Scientist: The target is a DUF370 domain-containing protein from Bacillaceae: MYVHIGENILVRTSEILTILDKQTVESSPISKEFLERQKAMTNGKSSTYKSIVITKDTIYFSPIASNTLKKRIVQLTIQEY
The starting antibody Fv is: VH: QVQLVQSGAEVKKPGASVKVSCKASGYTSNSLFSNWMRQAPGQGLEWMGWIITFAPHATYADKFQGRVTFTLDTSISTAYMELSRLRSDDTAVYYCARNAERFYMPIAYWGQGTLVTVSS VL: DVVMTQSPLSLPVTLGQPASISCRSSQSLVSSNGKNDLHWYLQKPGQSPQLLIYLASKRASGVPDRFSGSGSGTDFTLKISRVEAEDVGVYYCMQDAQVPYTFGQGTKLEIK
How does it sit?

Colleague: The structures, and every verdict on binding, are computed rather than measured. Numbering is sequential along each chain; H: and L: mark heavy and light chains, and unprefixed residues are the target's. The heavy chain covers hydrophobic Leu17, Leu20, Phe34 and Met41, while the light chain meets charged Glu15, Lys56 and Asp57.

Scientist: H:Arg102 has no steady contact, and H:Tyr104 rests on Met41. In the model, does H:Arg102→Asn/H:Tyr104→Phe tighten or loosen the complex?

Colleague: Neither; modelled binding is about the same, so the start remains the working design. H:Asn102 is also unengaged, and H:Phe104 lies against Asp57, perhaps an even trade.

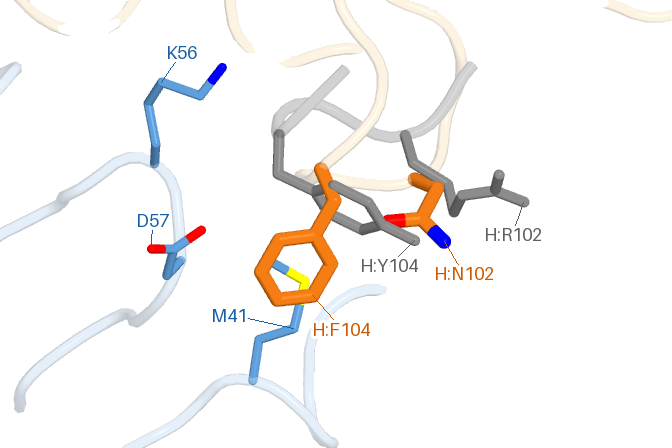
H:Arg102→Asn/H:Tyr104→Phe with Met41, Lys56 and Asp57; old side chains are gray, new ones orange and target residues blue. Throughout, dashed lines are the polar contacts of just the one model drawn; the text counts only contacts that most of the models share.

Scientist: H:Asn30 hydrogen-bonds to Arg37, and L:Ala97 grazes Glu15. Is H:Asn30→Ala/L:Ala97→Arg likely to gain or lose affinity?

Colleague: Likely to lose it. L:Arg97 pairs with Glu15, but that apparently cannot repay the lost bonds to Arg37 and Arg12, or L:Asp37's broken salt bridge with Lys56.

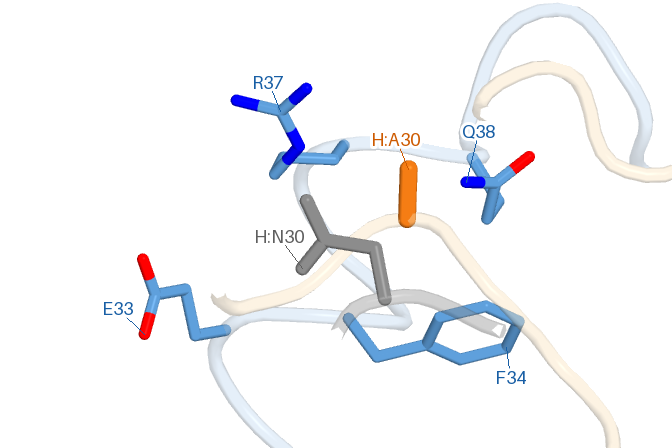
H:Asn30→Ala beside Phe34, Arg37 and Gln38.

Scientist: H:Phe33 touches Leu17, H:Phe103 nestles around Phe34 and Met41, L:Ser32 bonds to Glu15, and L:Lys35 pairs with Asp57. Could H:Phe33→Val/H:Phe103→Leu/L:Ser32→Ala/L:Lys35→Ala give a tighter hold?

Colleague: No, a looser one is predicted. No reliable pose emerges, so blaming the lost rings and polar groups is conjecture.

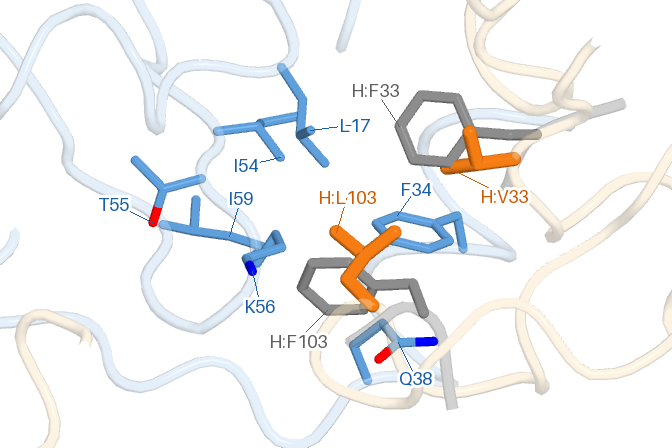
H:Phe33→Val/H:Phe103→Leu with Leu17, Phe34 and Lys56.

Scientist: Would H:Phe33→Leu/H:Phe54→Ser/L:Asp96→Gly/L:Gln98→Asn hurt binding? H:Phe33 meets Leu17; H:Phe54 contacts Leu20, Ile30 and Phe34; L:Asp96 pairs with Lys56; L:Gln98 brushes Ser14.

Colleague: Yes, it's predicted to hurt badly. The placement is uncertain, but removing both a well-packed ring and a salt bridge is a plausible cause.

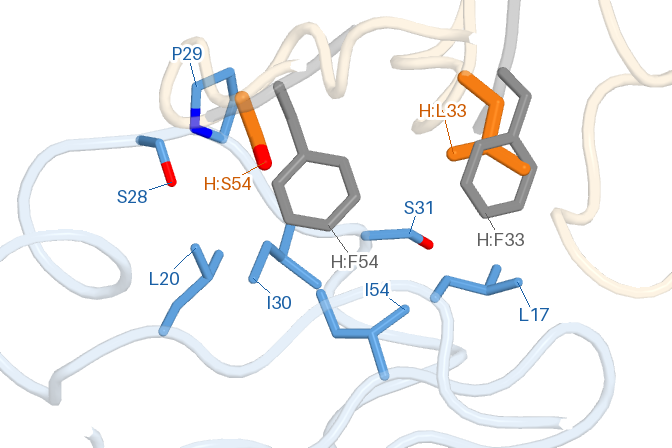
H:Phe33→Leu/H:Phe54→Ser with Leu17, Leu20 and Ile30.

Scientist: H:Ala55 touches Leu20, H:Phe103 and H:Tyr104 share Met41, and L:Asn33 bonds to Asp57. Does H:Ala55→Val/H:Phe103→Asn/H:Tyr104→Phe/L:Asn33→Lys tighten or loosen the complex?

Colleague: It tightens the modelled complex and becomes the working design. H:Val55 reaches Thr24, H:Asn103 keeps Met41, and H:Phe104 meets Asp57. L:Lys33 forms a salt bridge with Asp57 and a hydrogen bond to Thr58. Matching that negative charge may help, though no mutation can take sole credit.

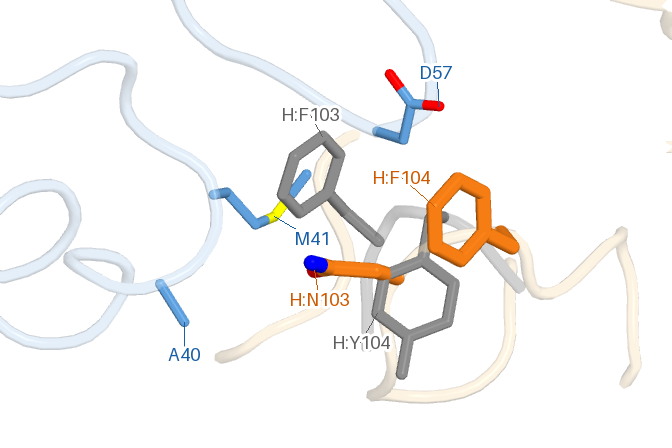
H:Phe103→Asn/H:Tyr104→Phe near Met41 and Asp57, with the old binder laid onto the new pose.

Scientist: L:Asp96 pairs with Lys56, and L:Val99 skims Leu17. Assess the likely affinity of L:Asp96→Thr/L:Val99→Tyr.

Colleague: It likely falls. L:Tyr99 settles against Leu17, but L:Thr96 keeps only the backbone hydrogen bond to Lys56. The lost charge pairing probably outweighs the added packing.

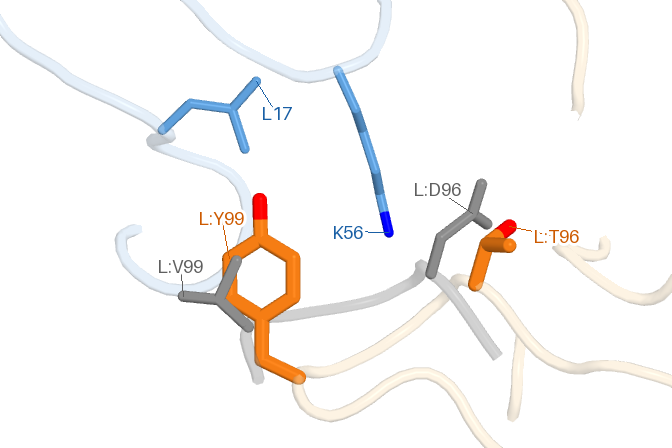
L:Asp96→Thr/L:Val99→Tyr with Leu17 and Lys56.

Scientist: H:Phe104 leans on Asp57, and L:Lys35 now lacks a steady partner. Could H:Phe104→Arg/L:Lys35→Arg strengthen the hold?

Colleague: Yes, a tighter hold is predicted, and both mutations join the working design. H:Arg104 lies against Lys56 and bonds to it backbone to backbone, while L:Arg35 takes over the Asp57 salt bridge from L:Lys33. H:Val55 also gains Val25 and Ser28. Together these seem to outweigh placing L:Arg35's positive charge near Lys56.

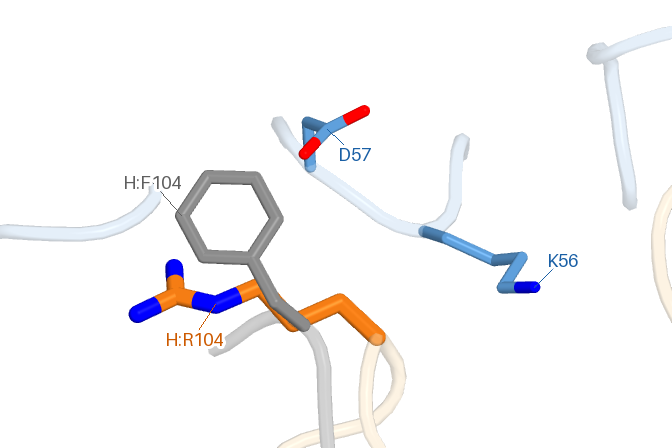
H:Phe104→Arg beside Lys56 and Asp57.

Scientist: H:Phe33 covers Leu17 and Ile54, H:Val55 sits against Thr24, Val25 and Ser28, L:Val30 bonds to Arg12, and L:Asp96 holds Lys56. Would H:Phe33→Met/H:Val55→Pro/L:Val30→Leu/L:Asp96→Thr hurt?

Colleague: Yes, a large loss is predicted, with no trustworthy pose. A salt-bridging charge is gone and proline may distort its loop, but these explanations are guesses.

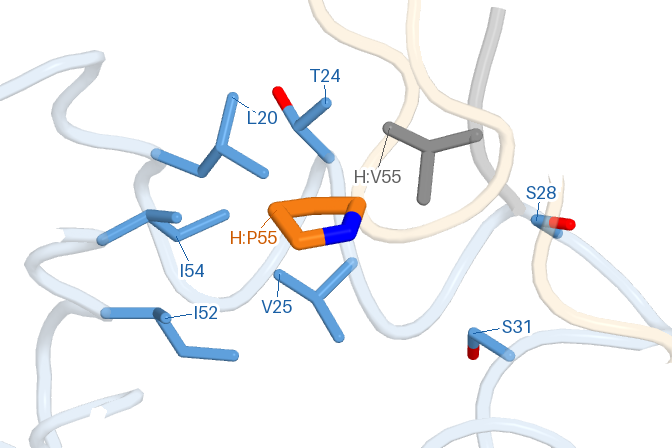
H:Val55→Pro near Thr24, Val25 and Ser28, with the variant laid onto the earlier pose.

Scientist: H:Arg104 lies along Lys56, and L:Ser31 hardly reaches Arg12 and Glu15. Does H:Arg104→Phe/L:Ser31→Met tighten or loosen things?

Colleague: It greatly loosens the modelled complex. H:Phe104 preserves the Lys56 contacts and L:Met31 touches Glu15, so local contacts don't explain it. Farther off, H:Asn30 loses a bond to Gln38 and H:Val55 leaves Val25 and Ser28, which may matter.

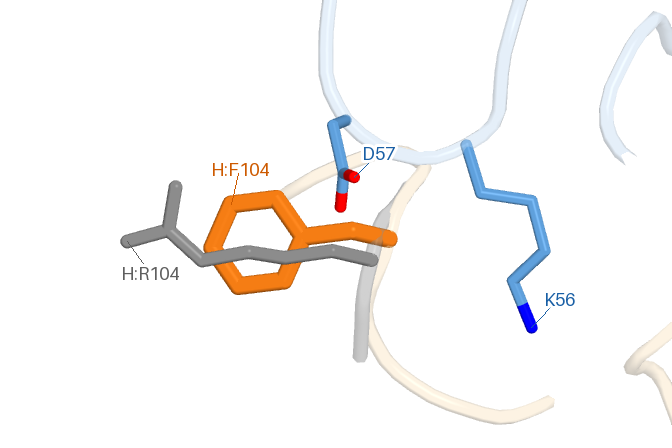
H:Arg104→Phe beside Lys56 and Asp57.

Scientist: H:Val55 and H:Arg104 have those same partners, H:Pro56 grazes Ser28, and L:Ser31 skirts Glu15. Should H:Val55→Ala/H:Pro56→Gln/H:Arg104→Lys/L:Ser31→Arg gain or lose affinity?

Colleague: It's expected to lose affinity. H:Gln56 bonds to Glu26, H:Lys104 meets Asp57, and L:Arg31 pairs with Glu15, though close to positive Lys56. The pose shifts, H:Ala55 makes little contact and H:Trp50 leaves Leu17, suggesting the new polar bonds cannot replace the packing.

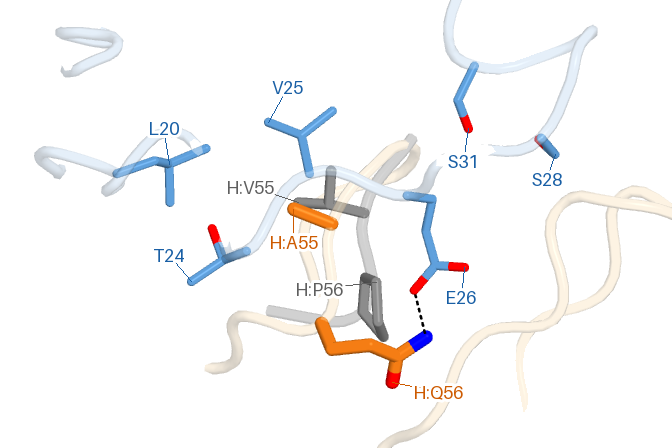
H:Val55→Ala/H:Pro56→Gln with Thr24, Val25, Glu26 and Ser28.

Scientist: H:Arg102 remains unengaged, and L:Ser31 nearly so. Could H:Arg102→Asn/L:Ser31→Met give a tighter hold?

Colleague: No, the predicted hold is far looser. H:Asn102 finds no partner, L:Met31 presses on Glu15 and Lys56, and the same H:Asn30 and H:Val55 contacts vanish as in the earlier L:Met31 trial. Since the first trial tolerates H:Asn102, suspicion falls on the bulkier methionine.

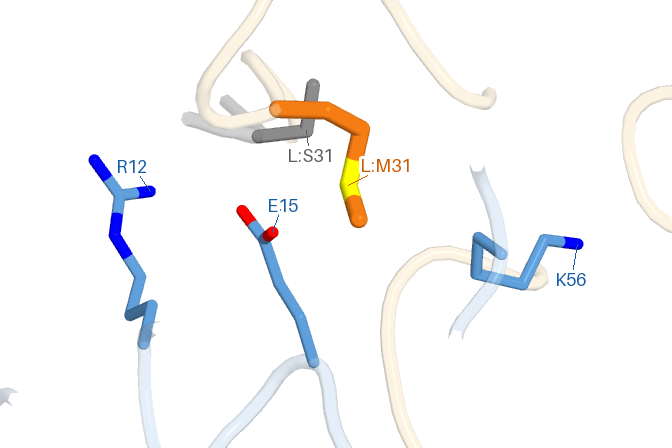
L:Ser31→Met among Arg12, Glu15 and Lys56.

Scientist: H:Trp50 rests on Leu17, and H:Ile52 on Leu20. Would H:Trp50→Met/H:Ile52→Asn hurt how the binder sticks?

Colleague: Yes, it's predicted to hurt greatly. H:Met50 still reaches Leu17, but H:Asn52 leaves Leu20 and the pose shifts. These leucines probably prefer a broad ring and a nonpolar branch to a flexible chain and an amide.

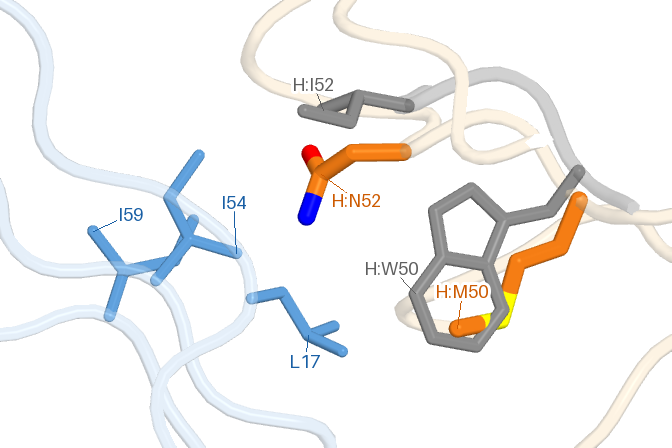
H:Trp50→Met/H:Ile52→Asn near Leu17, Ile54 and Ile59, with the old binder laid onto the new pose.

Scientist: H:Arg104 and L:Asp96 both engage Lys56. Does H:Arg104→Phe/L:Asp96→Thr tighten or loosen the complex?

Colleague: The computed complex is much looser. H:Phe104 touches Lys56 and Asp57 without the backbone bond, and L:Thr96 cannot form a salt bridge. Weakening the grip on Lys56 from both chains is the likely cost.

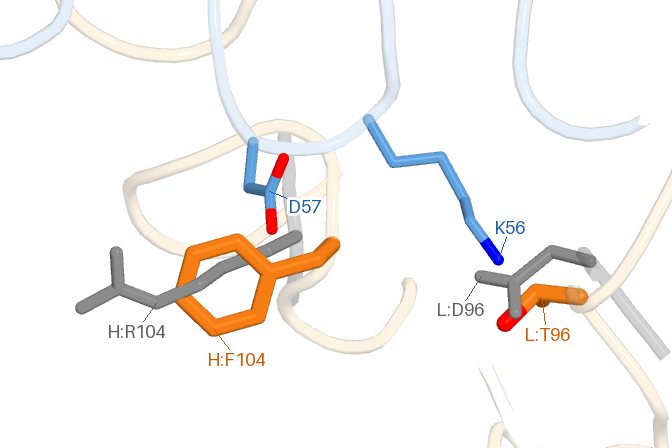
H:Arg104→Phe/L:Asp96→Thr with Lys56 and Asp57.

Scientist: H:Trp50 covers Leu17, which L:Tyr101 brushes; L:Ser32 bonds to Glu15, which L:Ser31 grazes. Assess the affinity of H:Trp50→Tyr/L:Ser31→Asn/L:Ser32→Asn/L:Tyr101→Phe.

Colleague: It likely drops sharply. Without a dependable pose the cause is unclear, though the larger asparagines might crowd Glu15.

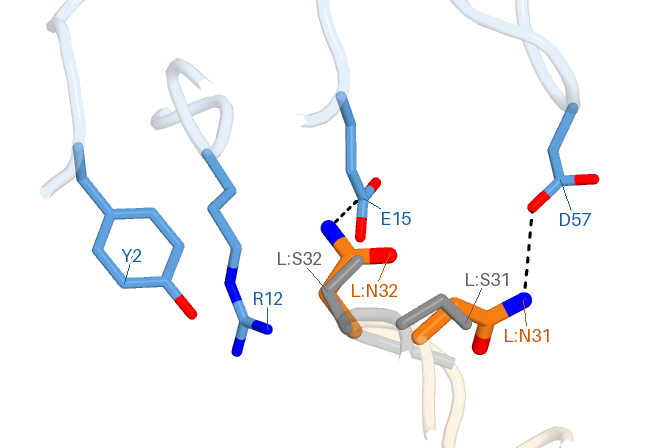
L:Ser31→Asn/L:Ser32→Asn near Arg12, Glu15 and Asp57.

Scientist: L:Asp37 and L:Asp96 each form a salt bridge with Lys56. Could L:Asp37→Glu/L:Asp96→Ser tighten the hold?

Colleague: No, a much looser hold is predicted. L:Glu37 keeps its bridge, but L:Ser96 offers only a hydrogen bond, suggesting that Lys56 prefers two acidic partners.

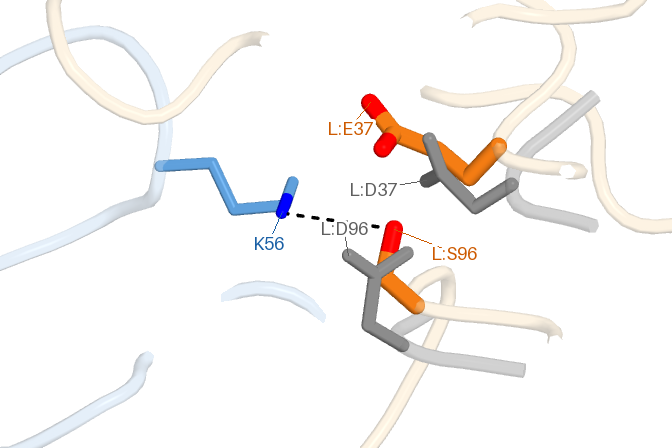
L:Asp37→Glu/L:Asp96→Ser around Lys56.

Scientist: Which design comes out best?

Colleague: The working design, carrying H:Ala55→Val/H:Phe103→Asn/H:Tyr104→Arg/L:Asn33→Lys/L:Lys35→Arg. It is predicted to bind far better than the start, with moderate confidence in its interface. Its sequence is: VH: QVQLVQSGAEVKKPGASVKVSCKASGYTSNSLFSNWMRQAPGQGLEWMGWIITFVPHATYADKFQGRVTFTLDTSISTAYMELSRLRSDDTAVYYCARNAERNRMPIAYWGQGTLVTVSS VL: DVVMTQSPLSLPVTLGQPASISCRSSQSLVSSKGRNDLHWYLQKPGQSPQLLIYLASKRASGVPDRFSGSGSGTDFTLKISRVEAEDVGVYYCMQDAQVPYTFGQGTKLEIK

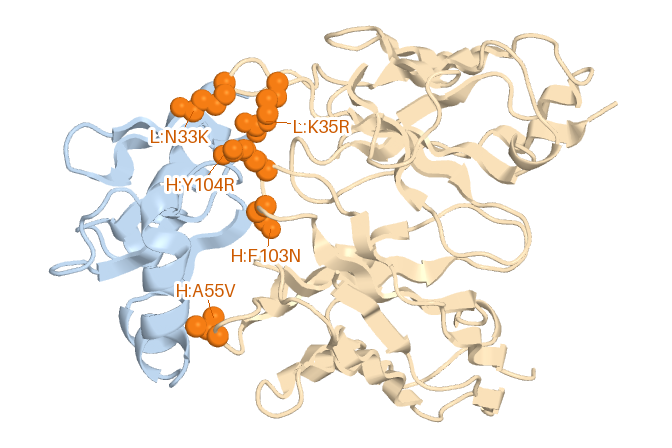
The final complex, with the target pale blue, the binder pale orange and mutated side chains as orange spheres.

Scientist: So what does this target want from a binder?

Colleague: The predictions favor hydrophobic packing from the heavy chain: aromatic H:Phe33 and H:Trp50 on Leu17, H:Ile52 on Leu20, H:Phe54 against Phe34, and compact, branched H:Val55 by Thr24 and Val25. A ring at H:103 appears dispensable.

They also favor matched charges from the light chain: acidic L:Asp37 and L:Asp96 around Lys56, and basic L:Lys33 and L:Arg35 by Asp57. H:Arg104 lies along Lys56, and small, polar L:Ser32 bonds to Glu15.

Avoid neutralizing L:Asp96, enlarging L:Ser31 or trimming the hydrophobic residues just named. Every such variant is predicted to bind worse, although each carries other mutations too. Added contacts are not enough: in these models, new salt bridges to Glu15 fail to pay when established contacts give way.